The target is a bacterial inner-membrane translocator.

Target sequence: MAVELPSQEEQFAREHAAYLQVEQHILETEVKPRITQAIIDEHRTRPIGKHSDELERVLIYLRKHHLKMPGKYILVCTKPHEEWRIATIIGTPGRPPELLPDSFPDRYEAEHGLFLKRLADADLLPAY

Starting nanobody, numbered sequentially along the chain: QVQLQESGGGLVQAGGSLRLSCTTSGFSLLYGIYSWFRQAPGEEREFVGEINSVKDVTRYADSVKGRFTISRDNAKNTFYLQMNSLKTEDTAVYYCARADLFNKNRYLPSSLDPWGQGTQVTVSS

The predicted pose of the binder on its target:
Amino acid sequence: MAVELPSQEEQFAREHAAYLQVEQHILETEVKPRITQAIIDEHRTRPIGKHSDELERVLIYLRKHHLKMPGKYILVCTKPHEEWRIATIIGTPGRPPELLPDSFPDRYEAEHGLFLKRLADADLLPAY
Amino acid sequence: QVQLQESGGGLVQAGGSLRLSCTTSGFSLLYGIYSWFRQAPGEEREFVGEINSVKDVTRYADSVKGRFTISRDNAKNTFYLQMNSLKTEDTAVYYCARADLFNKNRYLPSSLDPWGQGTQVTVSS
């Protein structure tokens, strides 16, 4: 009788479970404690450019978390010098981006709005 | 910095309805918690209700729950207070305000700045 090894599916499941435990630990110990009014205010003041280590750690997490989402958010200039909006790319070939209802007067405000939306989607903002 | 302008106040009979508007500028409505307060003559400003514009969650004071509804229109940078079944005790100047997302004291008027000029609502019997 041949030695029975775990299937590739069983091996992937074990690796995935261990990855999730590490990810949850990082979220609780390194990301959530950094999400404060201070980093919100910093991002509002300078949405683009050099950020503190505190804010940068949160932004790195959000970029990684966003890649796991079924759709991707991008910023779209819909009216030159007047309007920017958030759009969702679904990833289906030939399908155009779907615009969200929020609008912003410039790219800097749009970047900040997107940051807040990513925090909300990741359940990282206060319930209230 | 956020600037706020209330409108839509007026005279209405008890049992009637009225819709107030608060138009924001400087930032989109996605940036905070937006609230309505009211002040009757000789009284302190009283919390009426709020919307967390990032999560689209609303909350109301017990005295208006079920009668008042807050909504928003992001395209117009405006949020609304729909007031139904109005009572004479609803007579007040209504103000809108913005609070930071982590402001735990936002139900206290002293924790908020700036305020709009207010819009008068008068409910006659």

All structures and binding effects described here came from computational prediction, not from experiment.

The first mutant, F102L, changed a phenylalanine in the binder's CDR3 that lay against target Ile35, Thr36, Gln37, Ile40, Leu125 and Pro126 and made a backbone hydrogen bond to Gln37. With F102L, the binder was predicted to bind the target less readily. The mutant could not be placed reliably, so its contacts were unknown. Leucine is hydrophobic but smaller, and probably could not fill a space suited to a broad, flat ring.

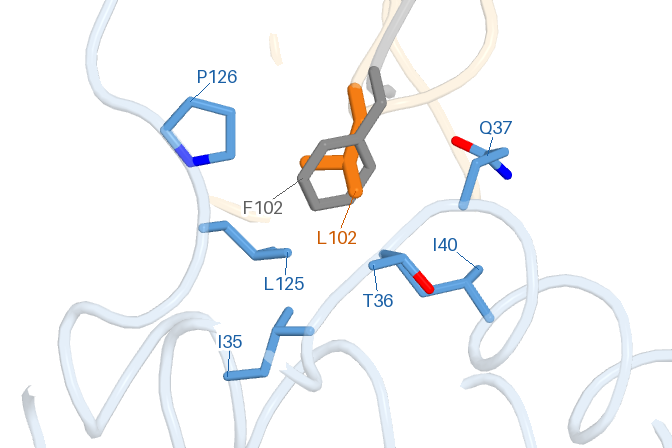
F102L beside target Ile35, Gln37, Ile40 and Pro126, with the old side chain gray, the new one orange and target residues blue. These views use one predicted model apiece and draw its polar contacts as dashes; the text follows the consensus of the predictions, so the two can differ.

F102H put a histidine ring in place of the same phenylalanine, between target Ile35, Ile40 and Pro126. Versus the running best, still the starting design, this variant was predicted to be a much weaker binder. Its position on the target was uncertain. Histidine is aromatic, but its polar nitrogens are costly to bury, which suggests that a ring alone was not enough here.

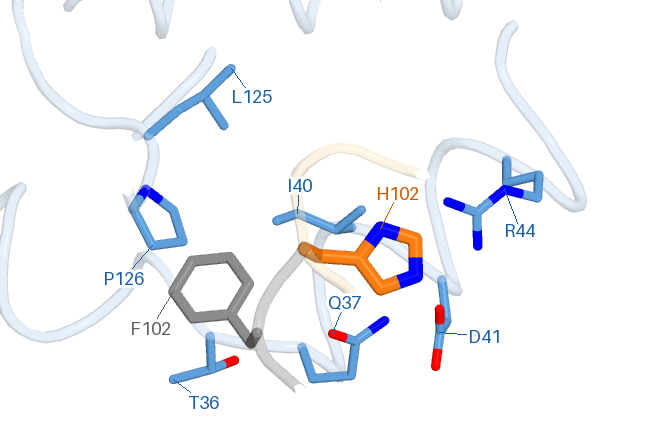
F102H with target Gln37, Ile40, Leu125 and Pro126.

Y31F removed the hydroxyl from a CDR1 tyrosine that touched target Phe104, Glu109, His112 and Leu116 and hydrogen-bonded to the Glu109 backbone. The prediction classed Y31F as affinity-lowering. No dependable complex emerged. Phenylalanine has no side-chain group for hydrogen bonding, so the position may have needed a polar contact with the target.

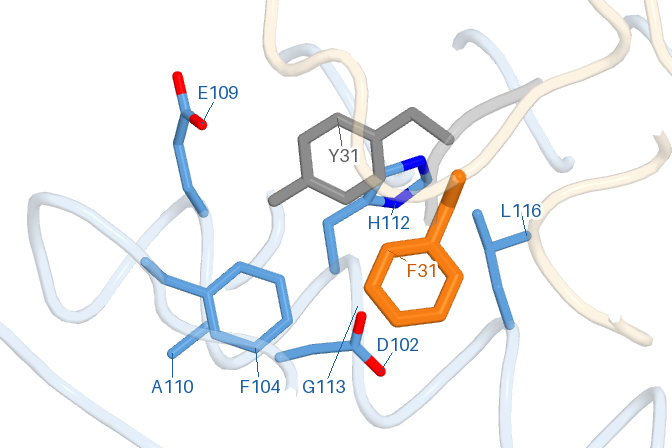
Y31F with target Phe104, Glu109, His112 and Leu116.

D100L replaced a CDR3 aspartate that rested on target Gln37, close to the negative charge of target Asp41. Carrying D100L, the binder was expected to engage the target less readily. Its binding geometry was unresolved. Removing a repulsion between like charges can help, but any such benefit was apparently outweighed, perhaps because leucine suited these polar surroundings poorly.

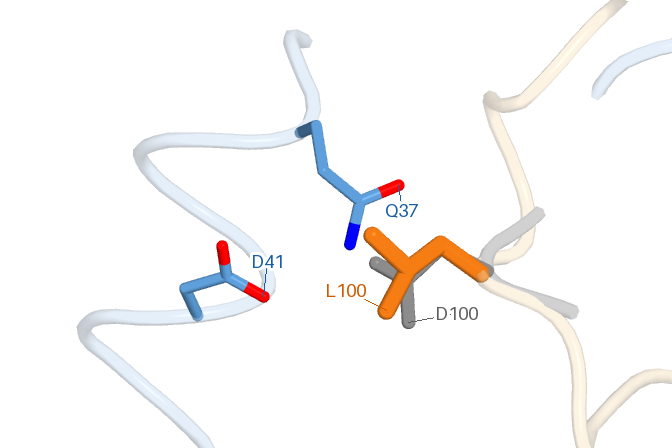
D100L near target Gln37 and Asp41.

N52I changed a CDR2 asparagine that only grazed target Pro126 and Tyr128. Against the running best, the N52I variant was modelled as by far the stronger binder. Ile52 settled against Tyr128, the residue that ends the target chain. Elsewhere, binder Tyr31 reached target Arg44, binder Val54 reached target Lys117, and binder Lys55 met Tyr128 while binder Arg106 left it. A branched hydrocarbon probably offered the tyrosine ring a better surface than a polar amide had, and may have helped neighbouring residues seat. N52I was carried forward in the new running best.

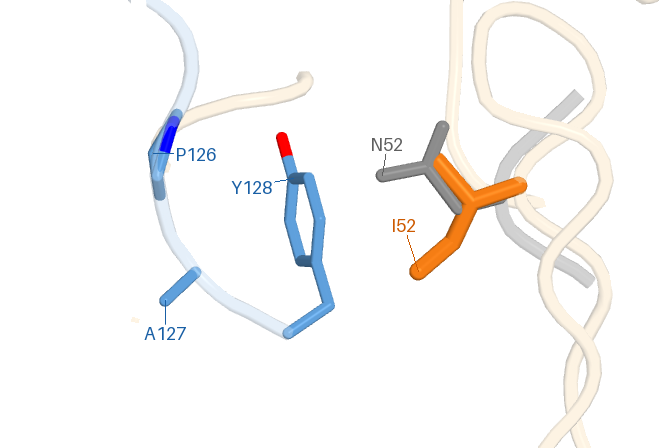
N52I with target Pro126, Ala127 and Tyr128.

On that background, F102N put asparagine in place of the CDR3 ring that had sat among target Ile35, Ile40 and Pro126. This variant was computed to be strongly affinity-lowering. It gave no trustworthy pose. Asparagine is both small and polar, and together with the leucine and histidine results, this pointed to a need for bulk and hydrophobicity at once.

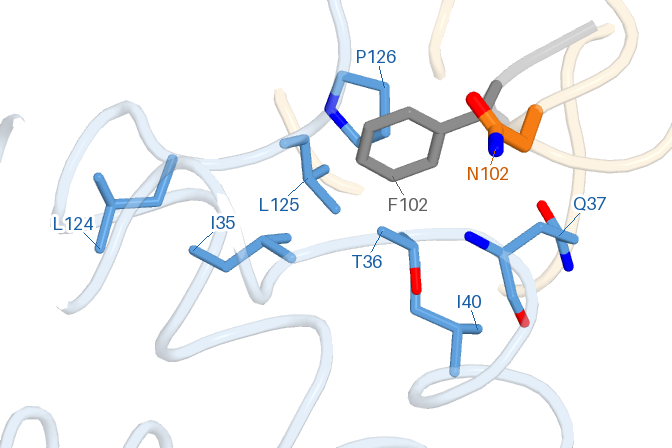
F102N among target Ile35, Gln37, Ile40, Leu125 and Pro126.

D100E lengthened the binder's acidic side chain next to target Gln37 and Asp41 by one carbon. With this mutation, the binder was predicted to bind less readily. Glu100 still touched Gln37 and still lay near the like charge of Asp41, while binder Tyr31 gained packing and a hydrogen bond with target Glu109. These contacts did not explain the decline.

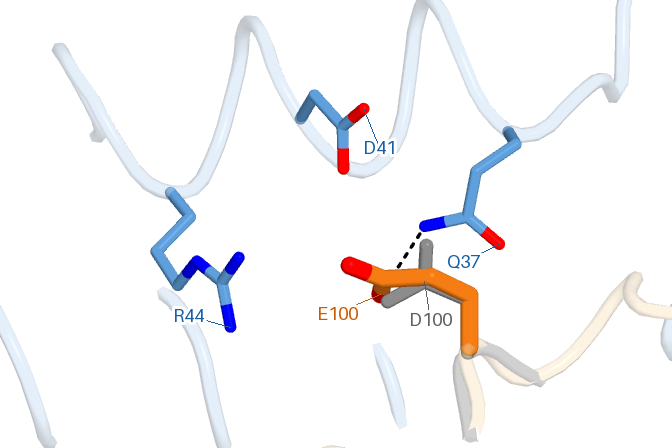
D100E with target Gln37, Asp41 and Arg44.

I33L moved the branch point of a CDR1 side chain that leaned on target Tyr128. Compared with the running best, the I33L variant was expected to be much the weaker binder. It had no reliable placement of its own. Because the two isomers are nearly alike in size and hydrophobicity, the likely issue was shape, either against Tyr128 or in supporting the binder's own loop.

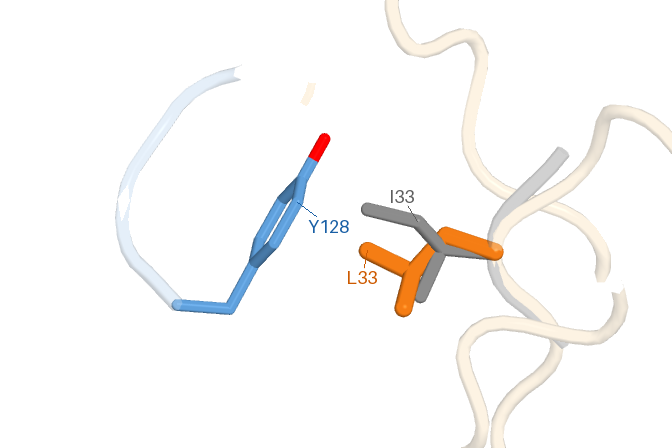
I33L laid onto the earlier design's pose, beside target Tyr128.

D100S exchanged the binder's aspartate by target Gln37 and Asp41 for a small, neutral, polar residue. The prediction marked D100S as sharply affinity-lowering. The complex was too uncertain for contacts to be read. Since leucine, glutamate and serine all fell short, aspartate's particular combination of length and charge may have helped to hold CDR3 in shape, despite the nearby target acid.

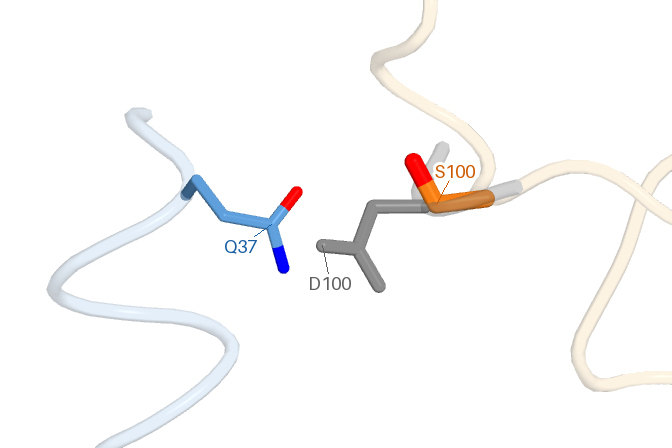
D100S next to target Gln37.

V54T swapped a methyl group for a hydroxyl on a CDR2 valine that nestled against target Leu116, Lys117 and Leu125. The modelled binder now bound the target far less readily. Thr54 kept Leu125 but no longer touched Leu116 or Lys117. Threonine has almost the shape of valine, so the probable cause was polarity: a hydroxyl gives up water and gains little in return beside leucines and the hydrocarbon stem of a lysine.

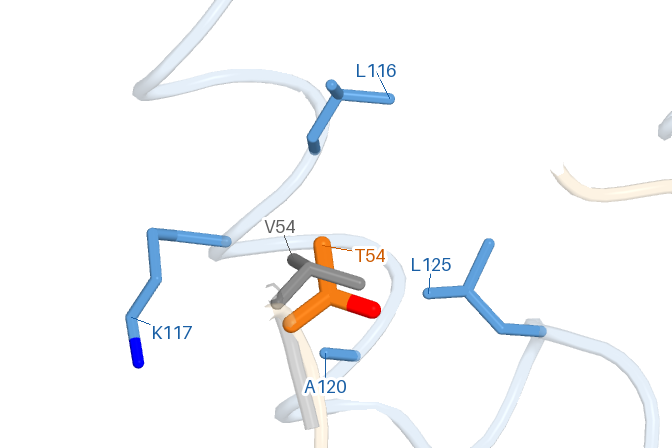
V54T with target Leu116, Lys117, Ala120 and Leu125.

I52Y introduced a large aromatic side chain where the binder's isoleucine met target Tyr128. Versus the running best, this variant was predicted to be a far weaker binder. Tyr52 stayed on Tyr128 and hydrogen-bonded to the backbone of target Pro126, and binder Val57 also reached Tyr128. However, binder Leu30 lost target Gly113, binder Tyr31 lost both target Arg44 and its bond to the target Glu109 backbone, and binder Arg98 came near the like charge of Arg44. The larger ring probably shifted the binder, buying local contacts at the expense of CDR1.

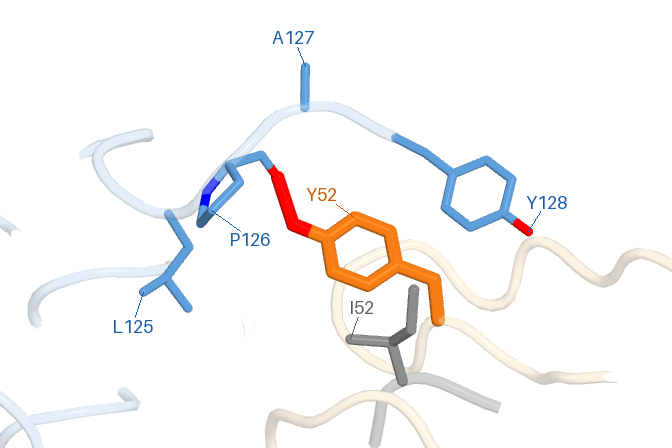
I52Y with target Leu125, Pro126, Ala127 and Tyr128.

L30S shortened a CDR1 leucine that contacted target Asp102, Phe104, Gly113 and Lys117. The computation rated L30S as strongly affinity-lowering. Ser30 hydrogen-bonded to Asp102 and still touched it and Phe104, but no longer reached Gly113 or Lys117. Binder Val54 also lost Lys117, while binder Tyr31 gained packing and a hydrogen bond with target Glu109. The added polar bonds apparently could not repay the loss of leucine's nonpolar bulk.

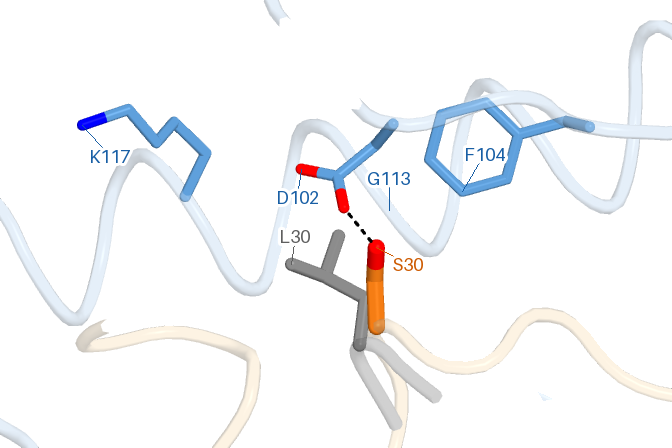
L30S with target Asp102, Phe104, Gly113 and Lys117.

R59M replaced a CDR2 arginine that lay along target Tyr128 and hydrogen-bonded to its backbone. With R59M, the binder was expected to bind much less readily. Met59 hardly reached Tyr128, and binder Leu30 lost target Gly113, although binder Arg106 regained Tyr128 and binder Tyr31 added packing and a hydrogen bond with target Glu109. Methionine is long but uncharged and has no side-chain donor, so it probably could not secure the end of the target chain as arginine had.

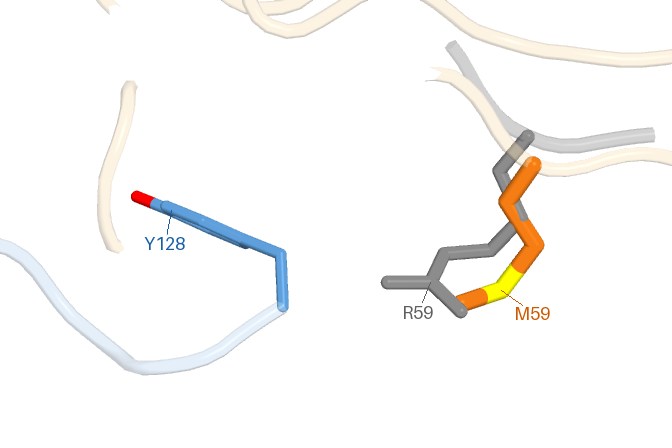
R59M beside target Tyr128.

L30W enlarged the binder's leucine among target Asp102, Phe104, Gly113 and Lys117. Next to the running best, the L30W variant was modelled as the weaker binder. Trp30 kept those neighbours, added target Leu116 and hydrogen-bonded to the Gly113 backbone. Binder Tyr31 again picked up contacts with target Glu109, but binder Val54 lost Lys117. The contacts gave no clear explanation, though the indole may have crowded a site better sized for leucine.

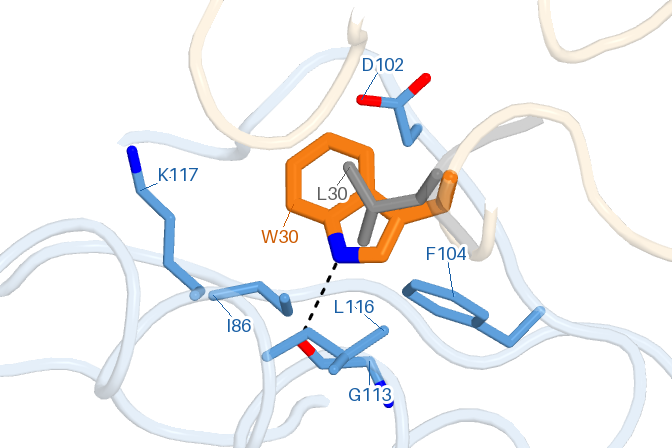
L30W with target Asp102, Phe104, Gly113, Leu116 and Lys117.

I33Y placed a tyrosine where the CDR1 isoleucine touched target Tyr128. This variant was predicted to be severely affinity-lowering. No credible bound arrangement was found. Taken with I33L, the result suggested that the position depended on isoleucine's compact shape, branched close to the backbone, which neither leucine nor a ring could reproduce.

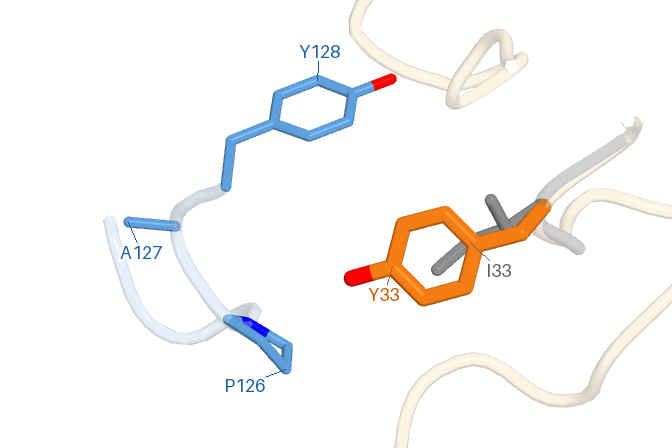
I33Y near target Pro126, Ala127 and Tyr128.

Y31D put a short acid in place of the CDR1 tyrosine, which in the running best touched target Arg44, His112 and Leu116 and hydrogen-bonded to the target Glu109 backbone. With Y31D, the binder was predicted to bind the target more readily. Asp31 gave up the Glu109 bond but formed a salt bridge with Arg44 and a hydrogen bond to His112, while still touching His112 and Leu116. Binder Leu101 traded target Leu116 for target Ile40, and binder Arg98 lay near the like charge of Arg44. Pairing with the target's positive charge probably outweighed the loss of the ring, consistent with the earlier sign from Y31F that polarity mattered here. Y31D joined N52I in the running best.

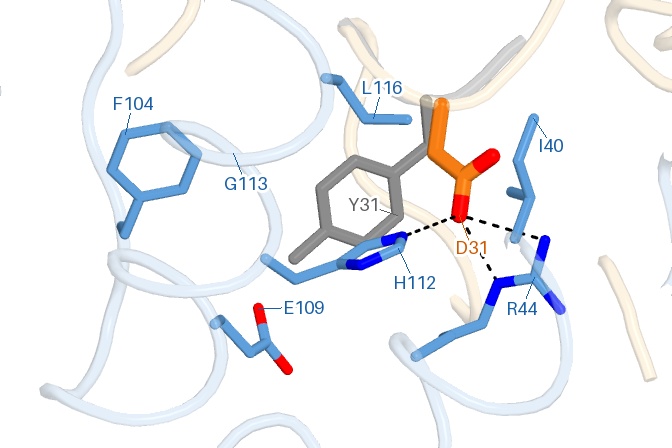
Y31D with target Arg44, Glu109, His112 and Leu116.

The best design overall was N52I/Y31D, predicted to bind far better than the starting nanobody, with a confidently modelled interface.

Final sequence: QVQLQESGGGLVQAGGSLRLSCTTSGFSLLDGIYSWFRQAPGEEREFVGEIISVKDVTRYADSVKGRFTISRDNAKNTFYLQMNSLKTEDTAVYYCARADLFNKNRYLPSSLDPWGQGTQVTVSS

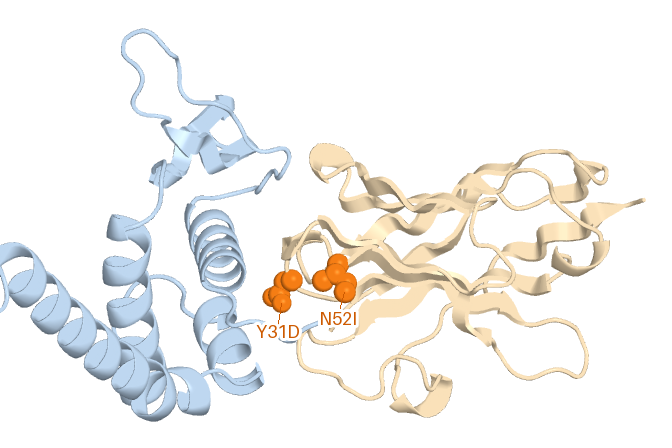
The whole final complex, with the target pale blue, the binder pale orange and the N52I/Y31D side chains as orange spheres.

Against this target, the predictions favored closely fitted hydrophobic side chains supported by well-placed charges. Binder position 102 needed a large nonpolar ring against target Ile35, Thr36, Gln37, Ile40 and Pro126. Target Tyr128 was best met by isoleucines at binder positions 33 and 52, with binder Arg59 bonding to its backbone. Valine at binder position 54 suited target Leu116, Lys117 and Leu125, and a medium-sized leucine at position 30 suited target Phe104 and Gly113. Aspartate was preferred at binder position 31, facing target Arg44 and His112, and at position 100, even beside target Asp41. The binder's framework residues Arg72 and Asn74 also made polar contacts with target Asp102, though no mutant tested them.

The predictions disfavored polar replacements at binder positions 30, 54 and 102, bulky aromatics at 30, 33 and 52, a purely nonpolar ring at 31, and removal of the charge at 59 or 100. Even conservative mutations such as I33L and D100E carried a predicted cost, and an added hydrogen bond did not help when the surrounding hydrophobic fit suffered.